# Tuning a nanobody against an XRE family regulator, one candidate at a time

The target is a transcriptional regulator of the XRE family from Burkholderiales, possibly just one domain of it.

Target sequence: MQSSRLNPPAQKDLRRAFAEAIVERRNELAVSQEMLAEACDLSVSYVSLLERGQRNLTVYSAAKLAAALGMQTSQLVLLAEAKLKNLKRQ

Starting nanobody, with residues numbered in order along the chain: QVQLVESGGGLVQPGGSLRLSCAASGFTISDNSMGWYRQAPGKQRELVARFRTGRPPKYADSVKGRFTISGDNAKNTVYLQMNSLKPEDTAVYYCNAIVWSRGEPYIVAYYWGQGTQVTVSS

Modelled complex:
Amino acid sequence: MQSSRLNPPAQKDLRRAFAEAIVERRNELAVSQEMLAEACDLSVSYVSLLERGQRNLTVYSAAKLAAALGMQTSQLVLLAEAKLKNLKRQ
Amino acid sequence: QVQLVESGGGLVQPGGSLRLSCAASGFTISDNSMGWYRQAPGKQRELVARFRTGRPPKYADSVKGRFTISGDNAKNTVYLQMNSLKPEDTAVYYCNAIVWSRGEPYIVAYYWGQGTQVTVSS
């Protein structure tokens, strides 16, 4: 039984968590930011900002990115949540 | 099985021209995204040009006005016409494909050719 509530993450930590998840998965696939942007119909500038933790990820953009990263949207979110847990631990 | 086979590289003097070809098999270029990357010694691989049917081609700033990417759907082949070549264009040129699956589950796949050497030297 879970004894605590989930607290919403700080915006900067959530941005970094998704940035790290995207970078990790993209590196596993050995694709460039240009290739990822082309695959998901986003600008290279937007992908770059996401990977630097400087943009919030919309649900729609997360779905497009997950597909281009060869995963379900839920899998990308789970990867980001794992990164977020590590950031909270320092 | 997907294959990308580059050809057309070689040695050329500054100011010369070359036409690179990338013959694709295992997928249809008209439904997917095709590109050329290059990698010079000691440098990172960089986008040269991107082609997708129904969209304007994209070019690196360093090649705009000199290089043209095009596709021939009947031959399932993508070309890079390189004019006004400079020593700075010396690199291995790689064909690249981004291939979208139309079925379930949704899949995006990424492919590279083996590369063709372009050398621009006096």

The structures and the binding effects described here all come from computation; none has been measured in the lab.

1. The first candidate makes three changes to the starting nanobody, all in CDR3: Asn96→Gln, Tyr106→Gly and Val108→Ile. Mutant Asn96→Gln, Tyr106→Gly, Val108→Ile; the target binding is predicted to be enhanced. In the starting design, Asn96 touches the target's Met35, Tyr106 rests on its Ala67, and Val108 covers Ala67 and Ala68. Gln96 keeps the Met35 contact and Ile108 keeps both alanines, while Gly106, with no side chain to offer, only grazes Ala67. One plausible reading is that the slightly larger greasy side chain of isoleucine suits the two small alanines, but the three changes came together and none can claim the gain. All three are carried forward in the new current lead.

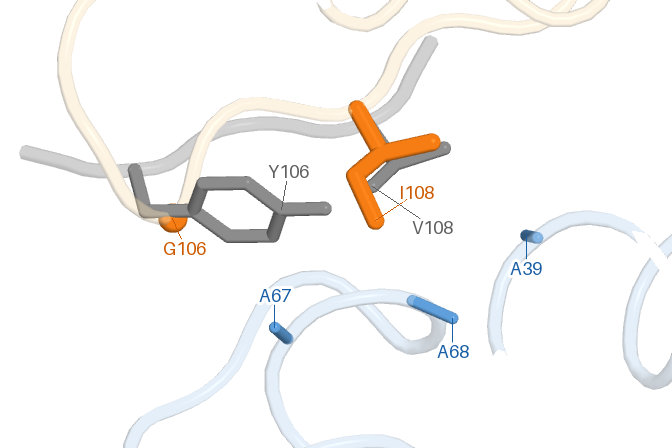
Val108→Ile and Tyr106→Gly near target residues Ala39, Ala67 and Ala68, with the old side chains in gray, the new ones in orange and the target's residues in blue. In every panel, a dashed line is a polar contact in that particular model; the discussion ignores those that don't recur across predictions.

2. The next candidate makes one small change in CDR3, Ile98→Val. It seems that Ile98→Val, when placed in the current lead, is strongly unfavorable to predicted binding. Ile98 sits against the target's Met35, Glu38 and Ala39. In the new model the nanobody docks differently, and Val98 touches Leu29 instead. Valine is just as greasy as isoleucine but slightly smaller, so the likely problem is lost reach rather than lost hydrophobicity. The current lead keeps Ile98.

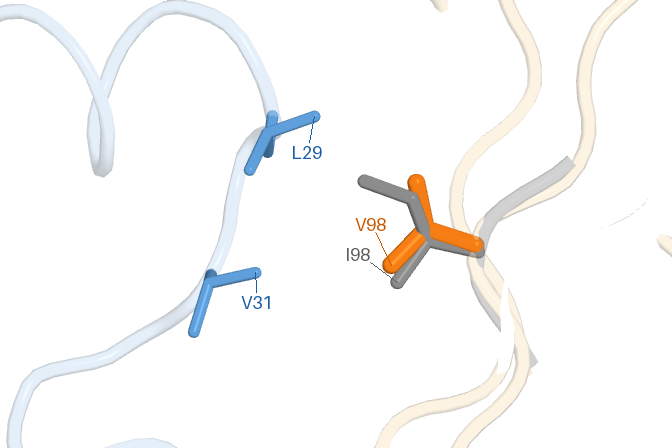
Ile98→Val, with the old binder laid onto the new pose, near target residues Leu29 and Val31.

3. This candidate combines Arg50→Asn in CDR2 with Ile98→His and Tyr110→Asn in CDR3. In our computational screen, the trio was predicted to weaken binding by a large margin. In the current lead, Arg50 forms a salt bridge with the target's Glu34 and lies against Glu38. Ile98 fills the space beside Met35, Glu38 and Ala39. Tyr110 touches Val31, Met35 and Ala39, and its side chain hydrogen-bonds to the backbone of Ala68. With all three replaced, the model finds no dependable placement for the binder. Asparagine has no charge to pair with Glu34, and histidine is more polar than isoleucine; either could contribute, but this candidate cannot separate them. The lead is unchanged.

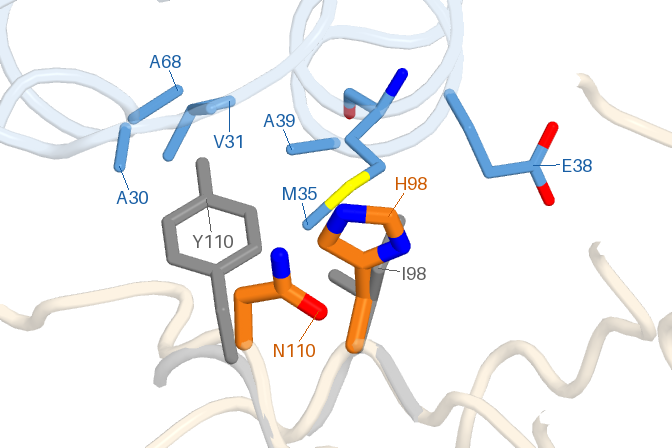
Ile98→His and Tyr110→Asn, laid onto the earlier design's pose, near target residues Ala30, Val31, Met35, Glu38, Ala39 and Ala68.

4. Another trio follows: Arg50→Tyr in CDR2, with Gly106→Ser and Tyr110→Phe in CDR3. Mutant Arg50→Tyr, Gly106→Ser, Tyr110→Phe; the target binding is predicted to be greatly diminished. Before the changes, Arg50 pairs with the target's Glu34, Gly106 scarcely reaches Ala67, and Tyr110 combines its contacts at Val31, Met35 and Ala39 with the hydrogen bond to Ala68. Afterwards the predicted complex is too uncertain to read any contacts from it. Tyrosine at 50 removes a positive charge, and phenylalanine at 110 keeps the ring but lacks the hydroxyl. Either loss might matter, and the combination does not say which. None of the three is kept.

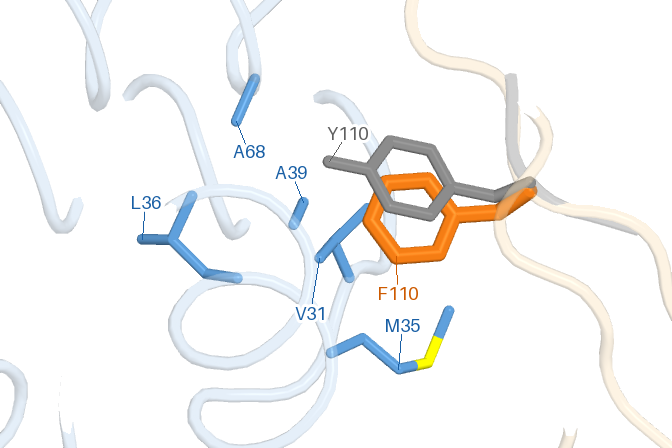
Tyr110→Phe, laid onto the earlier design's pose, near target residues Val31, Met35, Leu36, Ala39 and Ala68.

5. Position 98 in CDR3 is changed again, this time alone: Ile98→Pro. It seems that Ile98→Pro, when placed in the current lead, is unfavorable to predicted binding. Where Ile98 touches the target's Met35, Glu38 and Ala39, Pro98 holds on to Ala39 only. The surroundings rearrange as well. Arg52 gains a hydrogen bond to the backbone of Glu38, Trp100 moves from Ala39 to Ala67, and Ile107 reaches Gly70, while Tyr37 loses its hydrogen bond to Ser32. Proline is smaller and more rigid than isoleucine, which probably leaves the Met35 side poorly filled. Isoleucine stays in the lead.

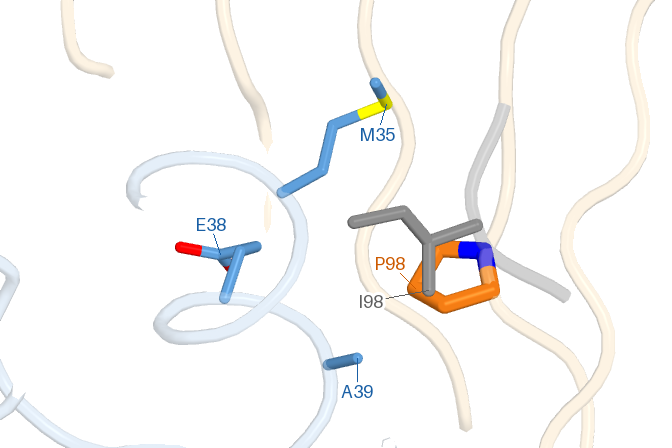
Ile98→Pro near target residues Met35, Glu38 and Ala39.

6. Attention moves to CDR1 with a single change, Ser33→Met. In our computational screen, Ser33→Met was predicted to weaken binding severely. Ser33 is a small residue that hydrogen-bonds to the target's Glu38 and lies against it. With methionine there, the model gives no trustworthy arrangement of the two proteins. Methionine is much bulkier and cannot replace the serine hydroxyl, so both size and lost polarity may count against it beside a charged glutamate. The lead keeps Ser33.

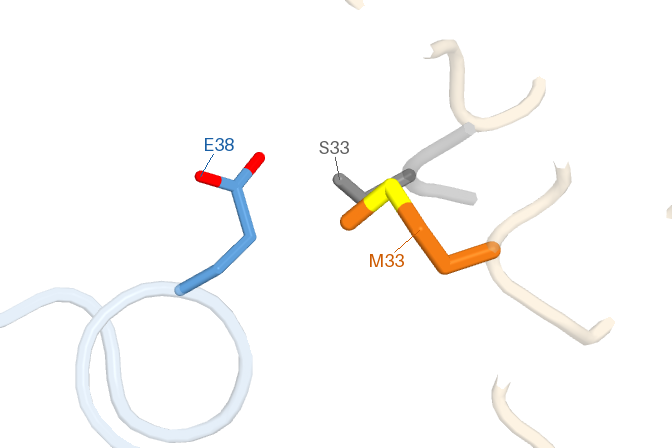
Ser33→Met near target residue Glu38.

7. The next candidate strips a CDR3 side chain away entirely with Tyr110→Gly. Mutant Tyr110→Gly; the target binding is predicted to be greatly diminished. Tyr110 spans the target's Val31, Met35 and Ala39 and hydrogen-bonds to the backbone of Ala68. Glycine can supply neither the aromatic surface nor the side-chain hydrogen bond, and the predicted docking loses its certainty. As a single change, this points to the tyrosine side chain itself as important, and it remains in the lead.

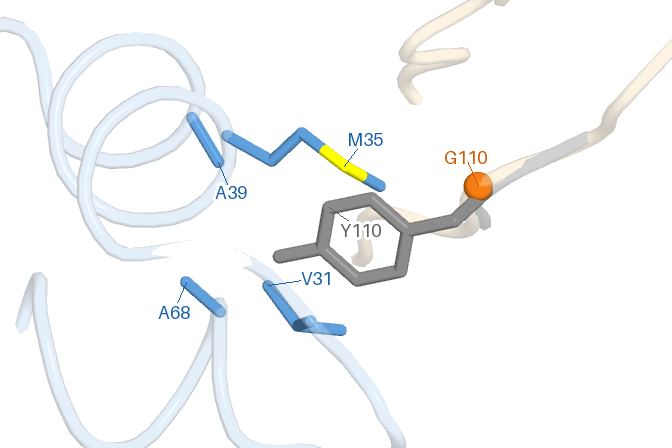
Tyr110→Gly, laid onto the earlier design's pose, near target residues Val31, Met35, Ala39 and Ala68.

8. Arg50→Tyr, in CDR2, now appears without companions. It seems that Arg50→Tyr, when placed in the current lead, is highly unfavorable to predicted binding. Arg50 makes a salt bridge with the target's Glu34 and also touches Glu38. Tyrosine has bulk but no positive charge, and the model cannot place the complex reliably with it. The likely cost is the lost charge pairing next to two acidic residues. This result shows that the change is damaging on its own, though it does not clear the others tried with it earlier. Arg50 stays.

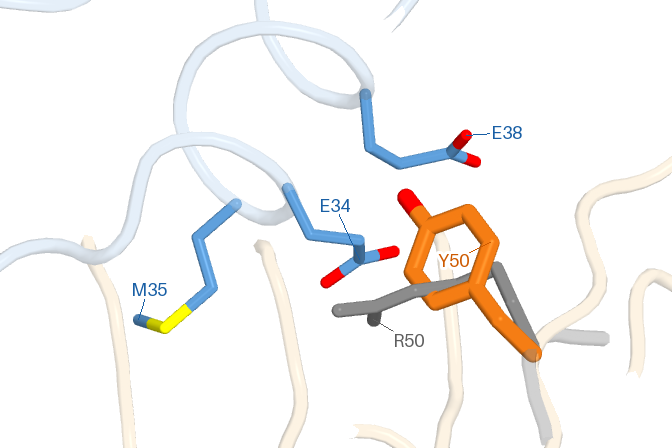
Arg50→Tyr, laid onto the earlier design's pose, near target residues Glu34, Met35 and Glu38.

9. Three CDR3 changes arrive together: Gln96→Asn, Trp100→Arg and Ala109→Gly. In our computational screen, this set was predicted to weaken binding. Gln96 touches the target's Met35, but the shorter Asn96 makes only marginal contact. Trp100 lies on Ala39 and hydrogen-bonds to its backbone; Arg100 keeps the hydrogen bond but loses the packing. Residue 109 has no lasting contact either way, and Tyr37 gives up its hydrogen bond to Ser32. The reduced nonpolar contact at Met35 and Ala39 may explain the decline, though the shares of the three changes stay unknown. The lead is not altered.

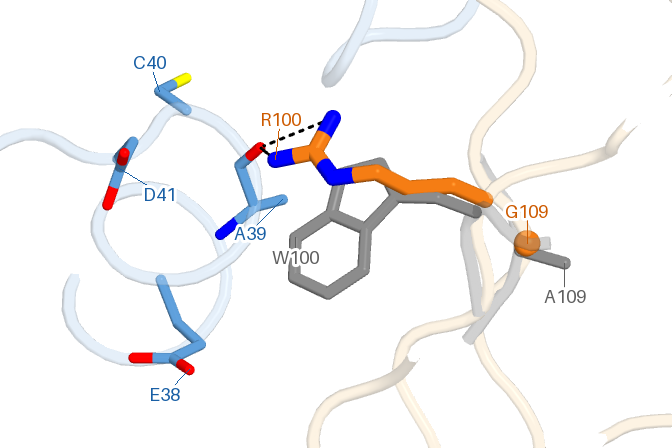
Trp100→Arg and Ala109→Gly near target residues Glu38, Ala39, Cys40 and Asp41.

10. This candidate joins Arg55→Leu in CDR2 to Trp100→Phe and Ile108→Phe in CDR3. Mutant Arg55→Leu, Trp100→Phe, Ile108→Phe; the target binding is predicted to be greatly diminished. Arg55 forms a salt bridge with the target's Asp41, Trp100 contacts Ala39 by packing and hydrogen bonding, and Ile108 covers Ala67 and Ala68. No reliable interface emerges once they are replaced. Leucine cannot pair with Asp41, and phenylalanine lacks tryptophan's ring nitrogen hydrogen. These are reasonable suspects, but the changes are not tested separately here, and all three are dropped.

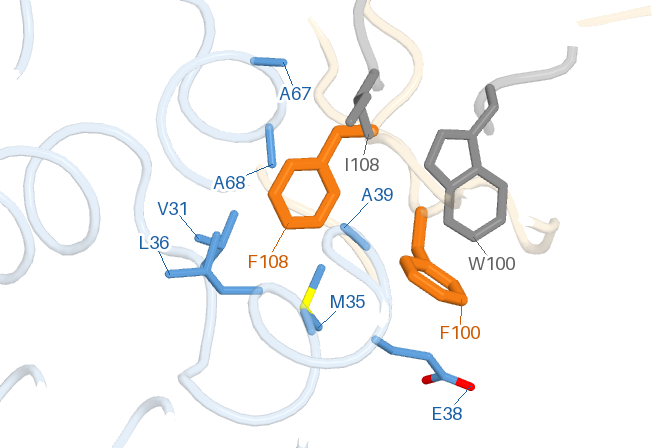
Ile108→Phe and Trp100→Phe near target residues Val31, Met35, Leu36, Glu38, Ala39, Ala67 and Ala68.

11. Lys58→Tyr in CDR2 is paired with Gly106→Val and Ile108→Trp in CDR3. It seems that this combination, when placed in the current lead, is strongly unfavorable to predicted binding. Lys58 makes a salt bridge with the target's Glu38, Gly106 hardly meets Ala67, and Ile108 sits on Ala67 and Ala68. The new model leaves the position of the binder unsettled. Losing the lysine charge could hurt, as could tryptophan's bulk over two small alanines, but the blame cannot be divided. The lead goes on without them.

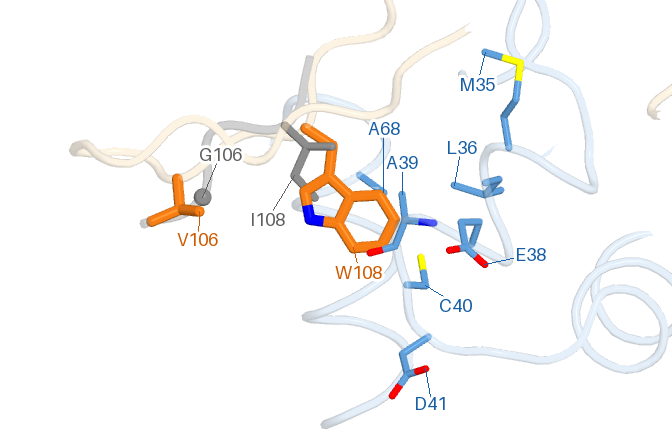
Ile108→Trp and Gly106→Val, laid onto the earlier design's pose, near target residues Met35, Leu36, Glu38, Ala39, Cys40, Asp41 and Ala68.

12. A single CDR2 change follows, Arg52→Leu. In our computational screen, Arg52→Leu was predicted to weaken binding by a wide margin. Arg52 forms a salt bridge with the target's Glu38. Leucine is uncharged and cannot do so, and confidence in the modelled complex collapses. Lys58 and Arg50 also meet Glu38, yet they do not appear to compensate. Arg52 is retained.

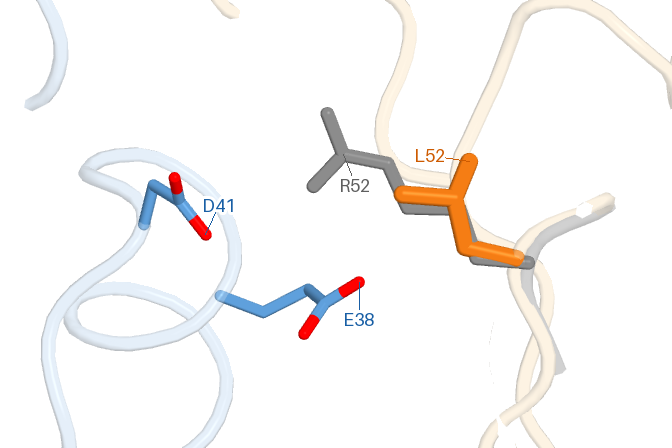
Arg52→Leu, laid onto the earlier design's pose, near target residues Glu38 and Asp41.

13. At the tip of the interface made by CDR3, one aromatic residue becomes acidic: Trp100→Glu. Mutant Trp100→Glu; the target binding is predicted to be severely diminished. Trp100 lies against the target's Ala39 and hydrogen-bonds to its backbone. With glutamate, no firm prediction of the docked complex remains. A negative charge close to the target's Glu38 and Asp41 is likely to be repelled, and the broad nonpolar surface of tryptophan is gone too. The lead keeps its tryptophan.

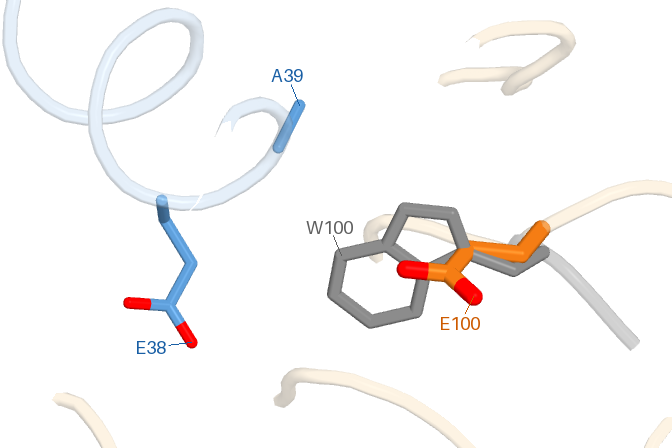
Trp100→Glu, laid onto the earlier design's pose, near target residues Glu38 and Ala39.

14. CDR3 position 110 receives an acidic residue in Tyr110→Asp. It seems that Tyr110→Asp, when placed in the current lead, is very unfavorable to predicted binding. Tyr110's contacts with the target's Val31 and Ala39 and its hydrogen bond to Ala68 disappear; Asp110 touches only Met35. The whole binder shifts. Arg52, Trp100 and Ile108 pick up new contacts at Glu38 and Val31, but Tyr37 loses Ser32 and Met35, and Leu47 loses Glu34. A short, charged side chain is probably a poor substitute for an aromatic one beside valine and methionine. Tyr110 stays.

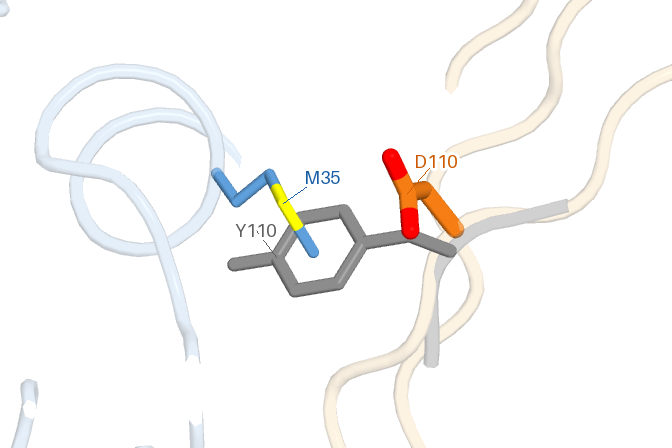
Tyr110→Asp, with the old binder laid onto the new pose, near target residue Met35.

15. Ile108→Ser, in CDR3, is tried alone. In our computational screen, Ile108→Ser was predicted to leave binding about unchanged. Ile108 rests on the target's Ala67 and Ala68. Ser108 still touches Ala68, and its backbone hydrogen-bonds with the backbone of Ala67. That new bond may offset the smaller nonpolar contact. Because the candidate is no better, the lead retains isoleucine.

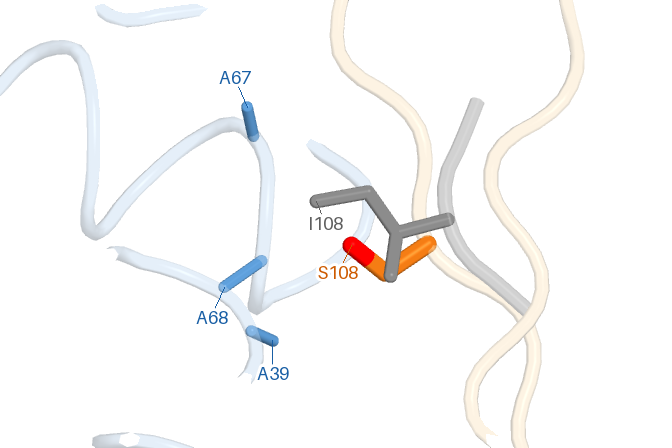
Ile108→Ser near target residues Ala39, Ala67 and Ala68.

16. Tyr110→Asn, part of an earlier CDR3 and CDR2 combination, is now isolated. Mutant Tyr110→Asn; the target binding is predicted to be greatly diminished. The tyrosine's contacts with the target's Val31, Met35 and Ala39, and its hydrogen bond to Ala68, have no dependable replacement in the model. Asparagine is polar but small and not aromatic, so hydrogen-bonding ability alone seems insufficient here. The lead still carries Tyr110.

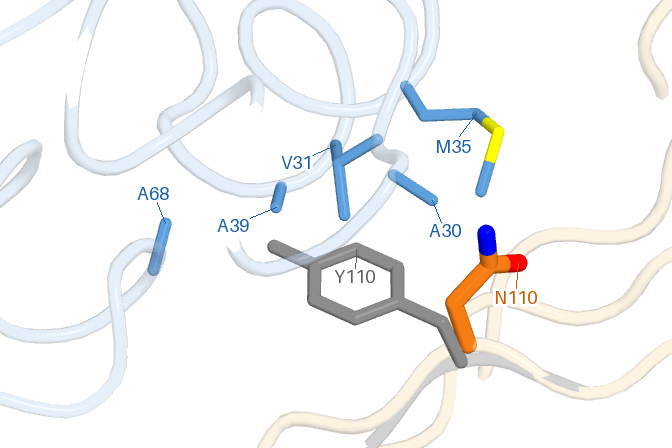
Tyr110→Asn, laid onto the earlier design's pose, near target residues Ala30, Val31, Met35, Ala39 and Ala68.

17. The last candidate changes one CDR3 residue, Gly106→Gln. It seems that Gly106→Gln, when placed in the current lead, is favorable to predicted binding. Gly106 only brushes the target's Ala67, and Gln106 makes no lasting contact at all. Trp100 even loses its hydrogen bond to the backbone of Ala39, though it still lies against that residue. The contacts therefore do not explain the gain. Gln106 is carried forward.

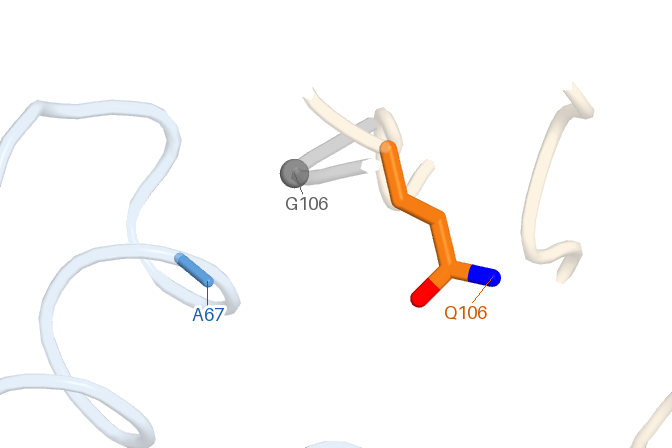
Gly106→Gln near target residue Ala67.

The best design overall is this last candidate, which differs from the starting nanobody by Asn96→Gln, Tyr106→Gln and Val108→Ile and is predicted to bind better than it.

Final nanobody: QVQLVESGGGLVQPGGSLRLSCAASGFTISDNSMGWYRQAPGKQRELVARFRTGRPPKYADSVKGRFTISGDNAKNTVYLQMNSLKPEDTAVYYCQAIVWSRGEPQIIAYYWGQGTQVTVSS

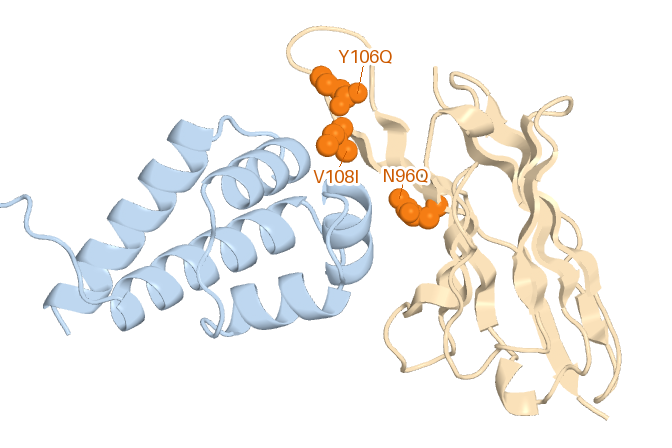
The whole final complex, with the target in pale blue, the binder in pale orange and the side chains that differ from the start as orange spheres.

What does this target want from a binder? The predictions favor positive charge facing its acidic patch. Arg50 meets Glu34 and Arg52 meets Glu38, and neither tolerates the uncharged replacements tried alone. Arg55 with Asp41 and Lys58 with Glu38 follow the same logic, but their replacements were tested only in combinations, so their importance is less certain. Beside Glu38, the small, polar Ser33 is favored over bulky methionine.

The predictions also favor a well-filled nonpolar center around Met35 and Ala39. Isoleucine is the best residue tried at 98; even valine falls far short. Position 110 wants tyrosine: glycine, aspartate and asparagine all fail alone, while phenylalanine remains unresolved because it came with other changes. Position 100 favors tryptophan over glutamate, though the final design suggests that its hydrogen bond to Ala39 is dispensable.

The edge near Ala67 and Ala68 is more forgiving. Isoleucine and serine are predicted to perform about equally at 108, and glutamine is favored over glycine at 106 for reasons the contacts do not reveal. Glutamine at 96 keeps contact with Met35, but its own contribution was never isolated. The predictions advise against giving up the arginines at 50 and 52, placing acidic residues at 100 or 110, or trimming the side chains at 98 and 110.